Minibinder Substitutions Against a Four Helix Bundle Protein

The target is a four helix bundle protein from Bacteria candidate phyla.
Target sequence: MLIKDFTDILAWQKAQSLAVSVITMLGKNDDITLKYEIIKAALSVPSAIAAGFERRSQGEFKEFLYLAKAKASEVRTLLLVAKDIQEIDQSTCDDLMSQVEDVSKLTYGFIKTFIDKDKKKKTTEAVA
Starting minibinder: SLEELERIYKTAIEYANPEEKELADSLYRQAKENYDDDDDDDDDDDDFDIYDFLKNQLSGLRWLILKRQ

Folding the sequences together gives this model.
């Protein structure tokens, strides 16, 4: 299957699942001080990947992937705060943190593809 | 290289459930079809290589499968 849409990107799929998990597991709990900050950051991850895909530029896509990775780190930070102030339990935090790790790893793996390609392109242009 | 692609694939399918195996098979087949260097098309517009994308997707799938073990 050819790449037709950002929904084919594994990193996006995991980011979307993370956002759904955050909303599902935390959205009904009014005792979480940072609930909406966590949800907003989690939604920003798949949104950044999708926006980058639509830019038609490898350089812009790479920049949006870095943004997505940064937003995943923001989710991680906010989850750790919520756990440390005892508003979410260890089991919930561990589950969501594992999903953040998946998203971060897959997003960075994708970024590395563009870094390696940029180095090859630079070398070829220098010769030419 | 195709050797690296095959290694990624075989590692992934060793532990894959049926749905993951089907996806891995599809990614592997498509990546092989796009590996061929007798084909010109890097598409001169800074577009990323389809082979590299598919290999990356397969590698990511392998990582997710192995992490579960």
């Amino acid at each position: 299957m050819l790449i037709k849409d950002f929904t084919d990107i594994l990193a996006w799929q995991k980011a979307q699942s993370l956002a759904v998990s955050v909303i599902t597991m935390l959205g009904k709990n009014d005792d979480i001080t940072l609930k909406y900050e966590i949800i907003k950051a989690a939604l920003s991850v798949p949104s950044a990947i999708a926006a980058g895909f639509e830019r038609r530029s490898q350089g812009e896509f790479k920049e949006f992937l870095y943004l997505a990775k940064a937003k995943a780190s923001e989710v991680r930070t906010l989850l750790l705060v919520a756990k440390d102030i005892q508003e979410i339990d260890q089991s919930t935090c561990d589950d969501l943190m594992s999903q953040v790790e998946d998203v971060s790893k897959l997003t960075y793996g994708f970024i590395k593809t563009f870094i390696d390609k940029d180095k090859k392109k630079k070398t070829t242009e220098a010769v030419a | 290289s195709l050797e690296e692609l095959e290694r990624i694939y075989k590692t992934a399918i060793e532990y894959a459930n049926p749905e993951e195996k089907e996806l891995a098979d599809s990614l592997y087949r498509q990546a092989k079809e796009n590996y061929d260097d007798d084909d010109d098309d890097d598409d001169d517009d800074d577009d990323f290589d389809i082979y590299d994308f598919l290999k990356n997707q397969l590698s990511g799938l392998r990582w997710l499968i192995l992490k579960r073990q």
No laboratory affinity measurements support what follows; the structures and the binding outcomes alike are computed.

1. The starting design is the first template. What happens when four substitutions go into binder helix 3 together: aspartate 49 to arginine, isoleucine 50 to glutamine, aspartate 52 to leucine and tryptophan 63 to tyrosine? Result: computed binding goes up, and this version becomes the template. Arg49 now hydrogen-bonds to the backbone of target Phe53, and Gln50 does the same with target Ile3 while also touching Leu2. Leu52 rests against target Thr113 and Phe114. Tyr63 keeps the contacts Trp63 had with target Asp102 and Lys105, and adds Leu106 and a hydrogen bond to Asp102. The binder also shifts in its site, so the gain belongs to the set. One likely contributor is that polar side chains now meet hydrogen-bonding partners.

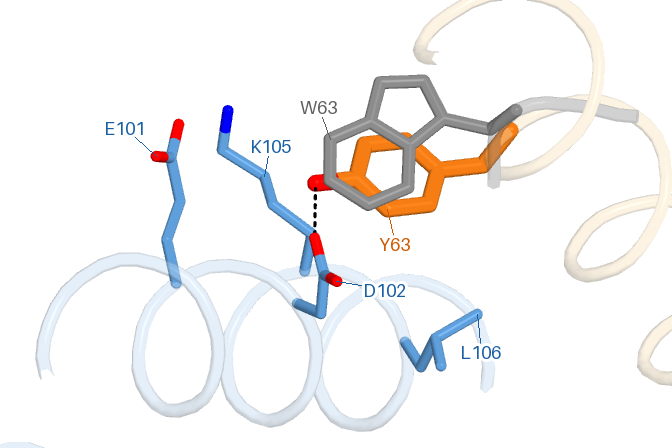
Tryptophan 63 to tyrosine on the binder, old side chain gray and new one orange, with target Glu101, Asp102, Lys105 and Leu106 in blue. The close-ups each come from a single predicted structure, whose polar contacts are dashed; the text goes by what most predictions agree on, which may be fewer bonds.

2. Binder Gly60 sits in helix 3, facing the target. What does a long side chain do there, with glycine 60 to methionine? Result: the substitution is strongly disfavored by the calculation, and the template stays. In the template, Gly60 lies lightly against target Leu10 and Leu106. The variant has no reliably predicted placement, so its own contacts can't be read. A plausible reason is size: glycine has no side chain, and methionine needs room that this close approach may not offer.

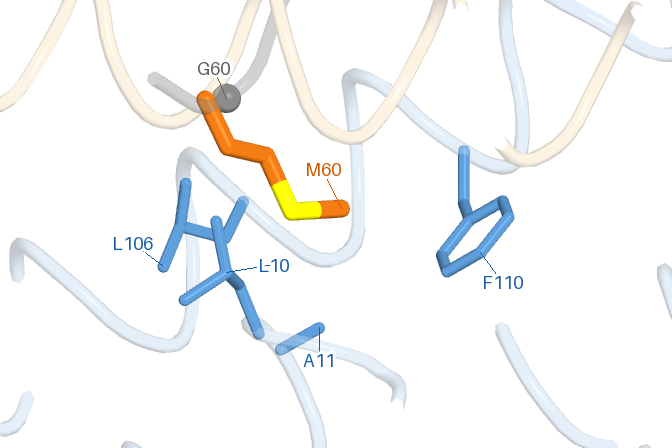
Glycine 60 to methionine on the binder, with target Leu10, Ala11, Leu106 and Phe110.

3. Two helix 3 positions change again: glutamine 50 to methionine and leucine 52 to phenylalanine. Do larger or greasier side chains suit them? Result: the pair comes out behind in the prediction, and the template is kept. Gln50 had touched target Leu2 and Ile3 and hydrogen-bonded to the Ile3 backbone; Met50 keeps only Leu2. Phe52 still meets target Thr113 but exchanges Phe114 for Lys117. The binder shifts, and its Leu54 and Leu64 lose target Ile3 and Leu10 respectively. Methionine's side chain cannot replace glutamine's hydrogen bond, which may be part of the cost, though the two substitutions are not separated.

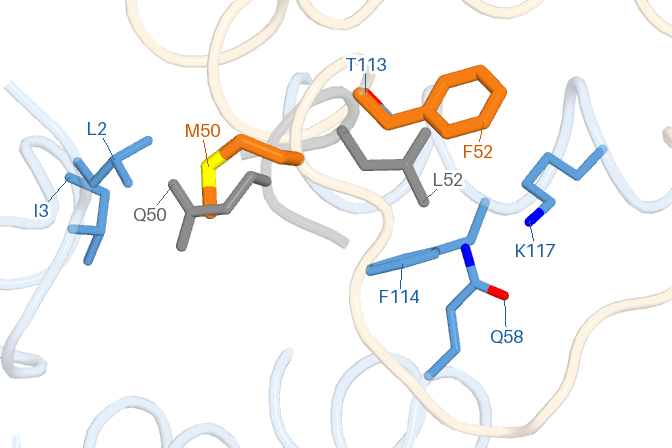
Glutamine 50 to methionine and leucine 52 to phenylalanine on the binder, with target Leu2, Ile3, Gln58, Thr113, Phe114 and Lys117.

4. Now one loop position and two neighbors in helix 3: aspartate 41 to arginine, asparagine 56 to threonine and glutamine 57 to phenylalanine. How does the trio fare? Result: it is expected to hurt badly, and the template stands. Before the change, Asp41 lies against target Lys121, Asn56 against Phe110, and Gln57 hydrogen-bonds to the backbone of target Asp8 and Leu10 while touching Ile9 and Leu10. The variant's placement is too uncertain to show what replaces these. Phenylalanine's side chain cannot form Gln57's hydrogen bonds, a possible factor, but no single substitution can be blamed.

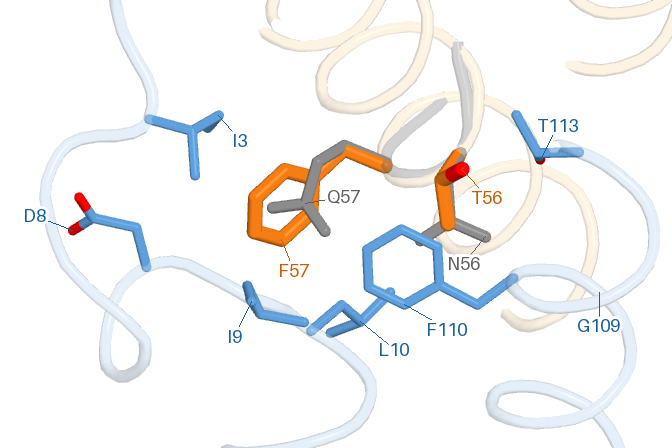
Asparagine 56 to threonine and glutamine 57 to phenylalanine on the binder, laid onto the earlier pose, with target Ile3, Asp8, Ile9, Leu10, Gly109, Phe110 and Thr113.

5. What about the binder's first residues, with serine 1 to arginine and glutamate 4 to valine in helix 1? Result: computed binding is essentially unchanged, and the template carries on. Ser1 had no steady partner, while Glu4 sat near target Asp116, which carries the same negative charge. Both new side chains only graze target Lys120. Removing the like charges brings no visible benefit, perhaps because contact here is so slight.

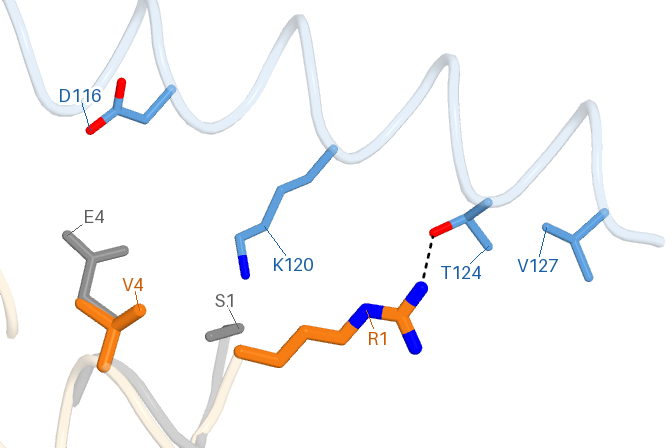
Serine 1 to arginine and glutamate 4 to valine on the binder, with target Asp116, Lys120, Thr124 and Val127.

6. Binder Asp43, in the loop before helix 3, forms a salt bridge with target Lys117. Does aspartate 43 to proline matter? Result: the prediction comes out about level, so the template is retained. The salt bridge disappears, and Pro43 has only a marginal contact with target Gln58. In this template, at least, that charge pair seems to contribute little to predicted binding.

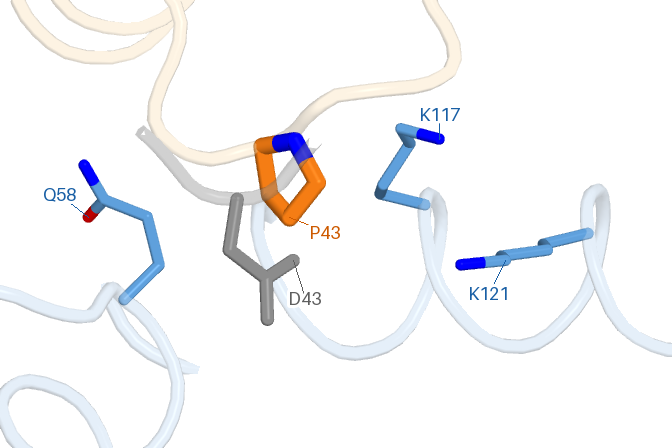
Aspartate 43 to proline on the binder, with target Gln58, Lys117 and Lys121.

7. Three helix 3 substitutions arrive together: phenylalanine 48 to tryptophan, glutamine 50 to aspartate and asparagine 56 to leucine. What is their combined effect? Result: they are expected to reduce affinity, and the template is not replaced. Phe48 had rested on target Lys117, Gln50 on Leu2 and Ile3 with its hydrogen bond to the Ile3 backbone, and Asn56 on Phe110. With no dependable placement for the variant, the new contacts are unknown. Aspartate would bring a charge beside nonpolar Leu2 and Ile3, which may count against it, but the contacts do not settle the matter.

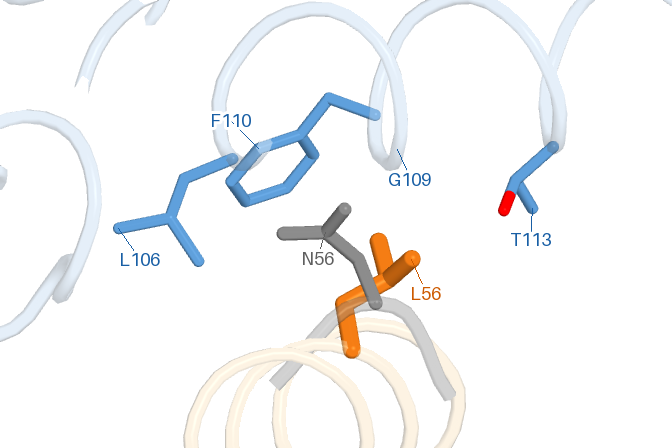
Asparagine 56 to leucine on the binder, with target Leu106, Gly109, Phe110 and Thr113.

8. Binder Phe53 sits in helix 3 among target Ile3, Phe53, Phe61 and Phe110. What if phenylalanine 53 becomes histidine, with aspartate 41 to glutamate in the loop? Result: the pair is disfavored by the calculation, and the template remains. His53 keeps all four neighbors, while Glu41 loses Asp41's contact with target Lys121 and binder Leu52 loses Thr113. Histidine is more polar than phenylalanine, a likely drawback in such greasy company, though the loop substitution may share the blame.

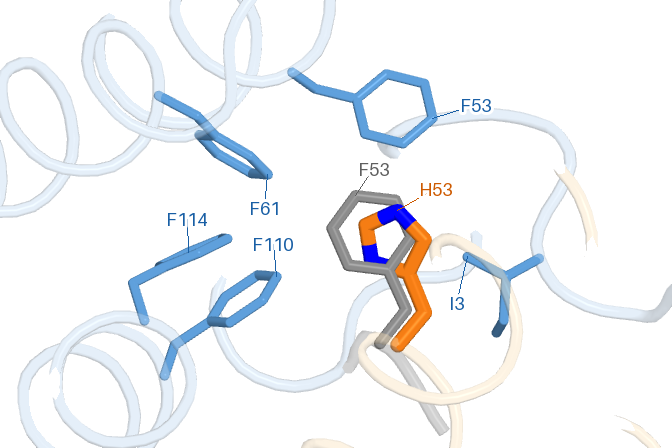
Phenylalanine 53 to histidine on the binder, with target Ile3, Phe53, Phe61, Phe110 and Phe114.

9. Four sites change at once: glutamate 3 to glutamine in helix 1, aspartate 37 to glutamate in a loop, and leucine 52 to asparagine and glutamine 57 to isoleucine in helix 3. Can the interface absorb them? Result: computed binding goes down sharply, and the template holds. Glu3 and Asp37 had no steady target contacts. Leu52 touched target Thr113 and Phe114, and Gln57 held the backbone of Asp8 and Leu10. The variant's placement is unreliable. Isoleucine's side chain has no hydrogen-bonding group to take over from Gln57, which may explain some of the drop.

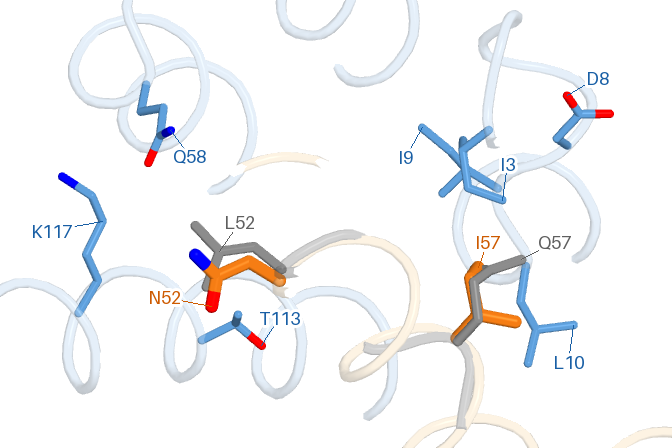
Leucine 52 to asparagine and glutamine 57 to isoleucine on the binder, laid onto the earlier pose, with target Ile3, Asp8, Ile9, Leu10, Gln58, Thr113 and Lys117.

10. What can substitutions do where the binder has no steady target contact, with leucine 27 to tyrosine in helix 2 and aspartate 44 to glutamate in the loop? Result: the pair comes out ahead in the prediction and becomes the new template. Neither position gains a steady contact, so the interface does not explain the improvement, and the two effects cannot be told apart.

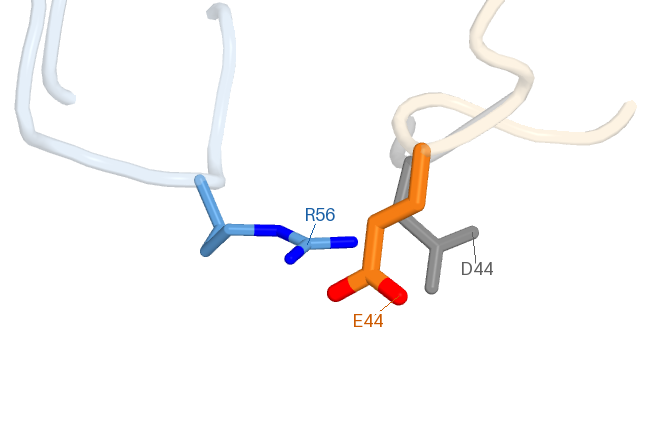
Aspartate 44 to glutamate on the binder, with target Arg56.

11. Helix 3 takes three more: asparagine 56 to alanine, glutamine 57 to asparagine and serine 59 to leucine. Is the trade worthwhile? Result: the set is favored by the calculation and is carried forward as the template. Ala56 gives up a hydrogen bond to the backbone of target Gly109 but still touches Phe110. Asn57 keeps both hydrogen bonds to the backbone of Asp8 and Leu10, though it loses contact with Ile3 and Ile9. Leu59 newly reaches target Gly109, and binder Leu64 gains Leu106. Asparagine retains glutamine's amide group, which fits the surviving hydrogen bonds; the credit is still shared.

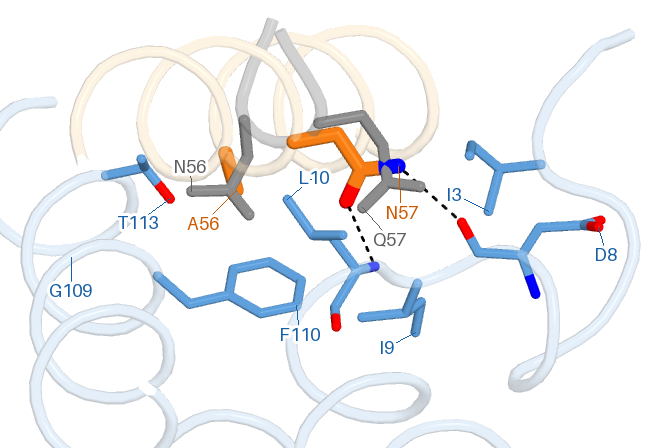
Asparagine 56 to alanine and glutamine 57 to asparagine on the binder, with target Ile3, Asp8, Ile9, Leu10, Gly109, Phe110 and Thr113.

12. Next come serine 1 to tryptophan, glutamine 30 to isoleucine in helix 2, and leucine 54 to threonine and leucine 61 to isoleucine in helix 3. Where does this leave the binder? Result: far behind in the prediction, so the template does not change. Trp1 and Ile61 make only slight contacts, as their predecessors did. Ile30 moves from target Leu2 to Met1. Thr54 loses Leu2 and keeps a faint touch on Ile3, and the shifted binder loses the contacts of Tyr63 and Leu64 with target Leu106. Threonine is smaller and more polar than leucine, a probable handicap beside Leu2 and Ile3, but the four come as a package.

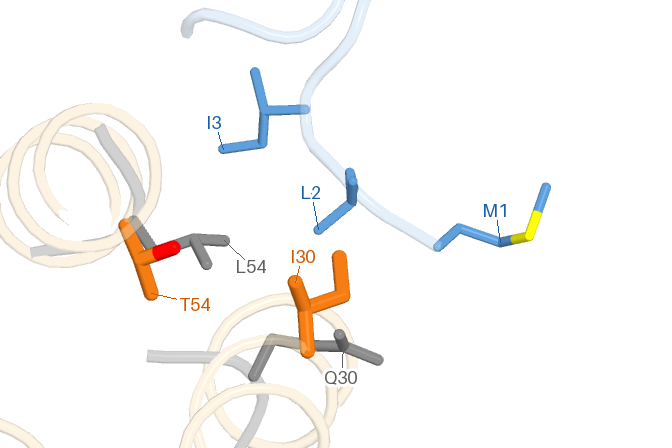
Glutamine 30 to isoleucine and leucine 54 to threonine on the binder, with target Met1, Leu2 and Ile3.

13. How much do three subtler-looking helix 3 substitutions matter: leucine 54 to isoleucine, leucine 64 to alanine and lysine 67 to arginine? Result: together they are expected to reduce affinity greatly, and the template is unchanged. Ile54 keeps target Leu2 but loses Ile3. Ala64 loses every steady contact Leu64 had, namely Leu10, Lys14, Asp102 and Leu106. Arg67 keeps its salt bridge with target Asp102, loses the hydrogen bond to Ser98 and comes near like-charged Lys14. Gln50 gains a hydrogen bond to the Leu2 backbone. Alanine's short side chain probably explains the empty space at 64, but not necessarily the whole loss.

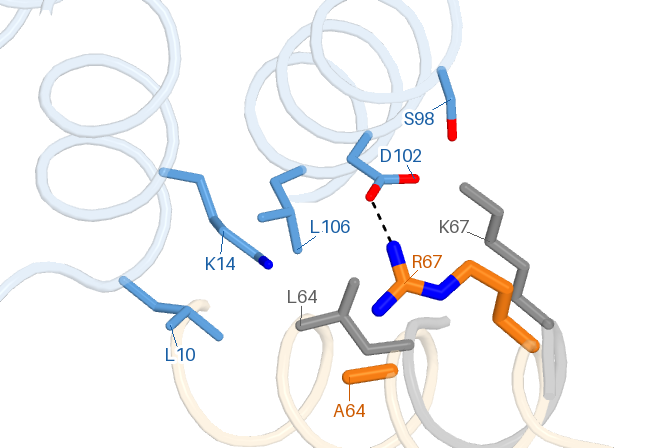
Leucine 64 to alanine and lysine 67 to arginine on the binder, with target Leu10, Lys14, Ser98, Asp102 and Leu106.

14. Position 60 returns, now with an aromatic ring: glycine 60 to tyrosine, plus aspartate 40 to asparagine and aspartate 41 to glutamate in the loop. Do added contacts help? Result: computed binding falls steeply, and the template stays in place. Tyr60 does gain target Leu10, Lys14 and Leu106, and binder Tyr27 gains Leu10. Yet binder Tyr63 loses Leu106, and Leu64 loses Lys14 and Asp102. The loop residues add only faint contact, from Glu41 to Lys120 and Lys121. The bulky ring may be displacing its neighbors.

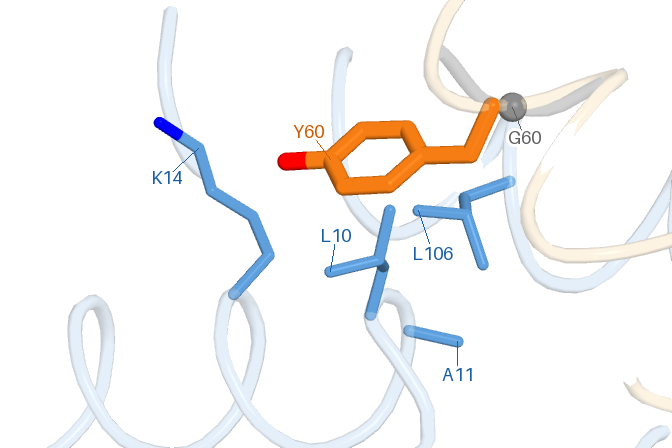
Glycine 60 to tyrosine on the binder, with target Leu10, Ala11, Lys14 and Leu106.

15. What if charge is rearranged along helix 3, through phenylalanine 48 to glutamate, glutamine 50 to arginine and lysine 67 to leucine? Result: the trio is heavily disfavored by the calculation, leaving the template as it was. Glu48 gains a salt bridge with target Lys117. Arg50, however, loses Met1 and the hydrogen bond to the Ile3 backbone, and Leu67 loses both the hydrogen bond to Ser98 and the salt bridge with Asp102. Binder Phe53 gains Phe114, while Tyr63 loses Leu106. Leucine has no charge to offer Asp102, a likely part of the cost, though the three are not isolated.

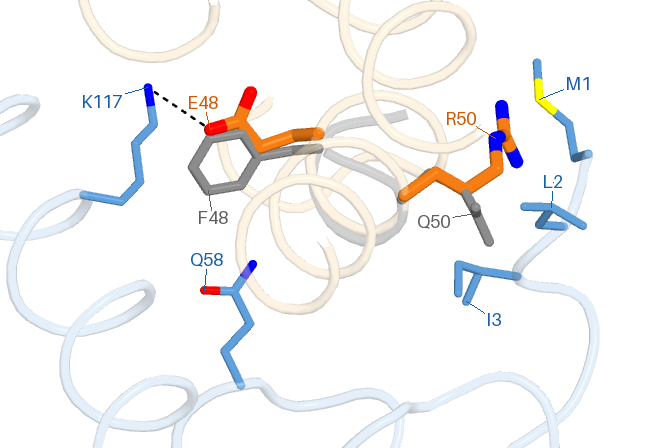
Phenylalanine 48 to glutamate and glutamine 50 to arginine on the binder, with target Met1, Leu2, Ile3, Gln58 and Lys117.

16. Was the tyrosine at 60 enough to cause the earlier fall? Glycine 60 to tyrosine is now tried alone. Result: it is expected to hurt, again by a large margin, and the template persists. Tyr60 makes the same three target contacts, and the same losses appear at binder Tyr63 and Leu64, despite a new contact between binder Phe53 and target Ile9. This substitution suffices by itself, which supports the inference that bulk at 60 costs more than it earns.

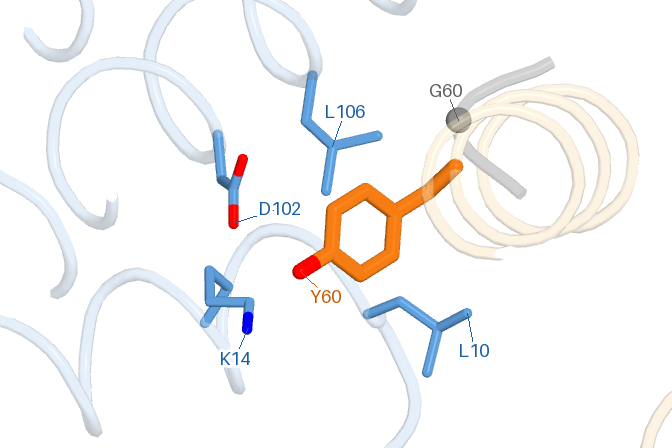
Glycine 60 to tyrosine alone on the binder, with target Leu10, Lys14, Asp102 and Leu106.

17. Position 53 is revisited with a branched, nonpolar side chain: phenylalanine 53 to isoleucine, alone. How does it compare with the ring? Result: it is expected to enhance affinity, and it becomes the template. Ile53 keeps target Ile3, Phe53, Phe61 and Phe110. Elsewhere, binder Asp43 gains contact with Ser57 and Gln58, including a backbone-to-backbone hydrogen bond with Gln58, while Asp46 loses its salt bridge with Arg56. Isoleucine is smaller but still nonpolar, so it plausibly suits these greasy neighbors.

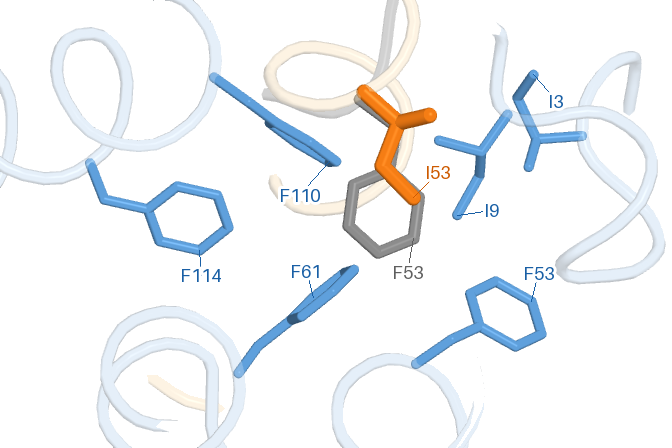
Phenylalanine 53 to isoleucine on the binder, with target Ile3, Ile9, Phe53, Phe61, Phe110 and Phe114.

This last template is the overall best, with predicted binding far ahead of the starting design.
Final minibinder: SLEELERIYKTAIEYANPEEKELADSYYRQAKENYDDDDDDDDEDDDFRQYLILKANLLGLRYLILKRQ

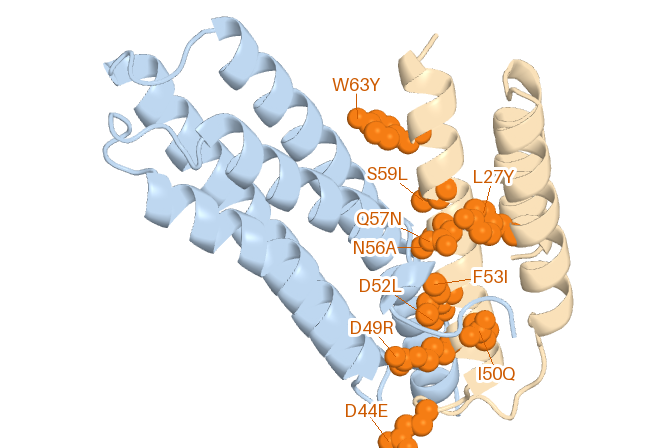
The whole final complex, target pale blue and binder pale orange, with the side chains that differ from the start as orange spheres.

What this target wants from a binder

The predictions favor a third binder helix that carries most of the interface. Nonpolar side chains suit positions 52, 53, 54, 59 and 64, with leucine at all but 53, where isoleucine does better than phenylalanine. Polar replacements at 52, 53 and 54 appear only in losing steps, as does alanine at 64, though always with other substitutions.

Between these, the predictions favor side chains that can hydrogen-bond: glutamine at 50, reaching the backbone of target Ile3, and asparagine at 57, reaching that of Asp8 and Leu10. Every replacement tried for Gln50 loses, always in company. Arginine at 49, tyrosine at 63 and lysine at 67 also have polar or charged partners in the final model.

The firmest warning concerns position 60: keep glycine. Methionine and tyrosine each fail there alone, and tyrosine does so despite gaining contacts. The binder's first residues seem more tolerant. Position 43 accepted proline without penalty in an early template, but Asp43 makes more contacts in the final one, so that freedom may not last. Finally, a new contact or salt bridge is not a gain in itself: what matters is whether its neighbors keep theirs.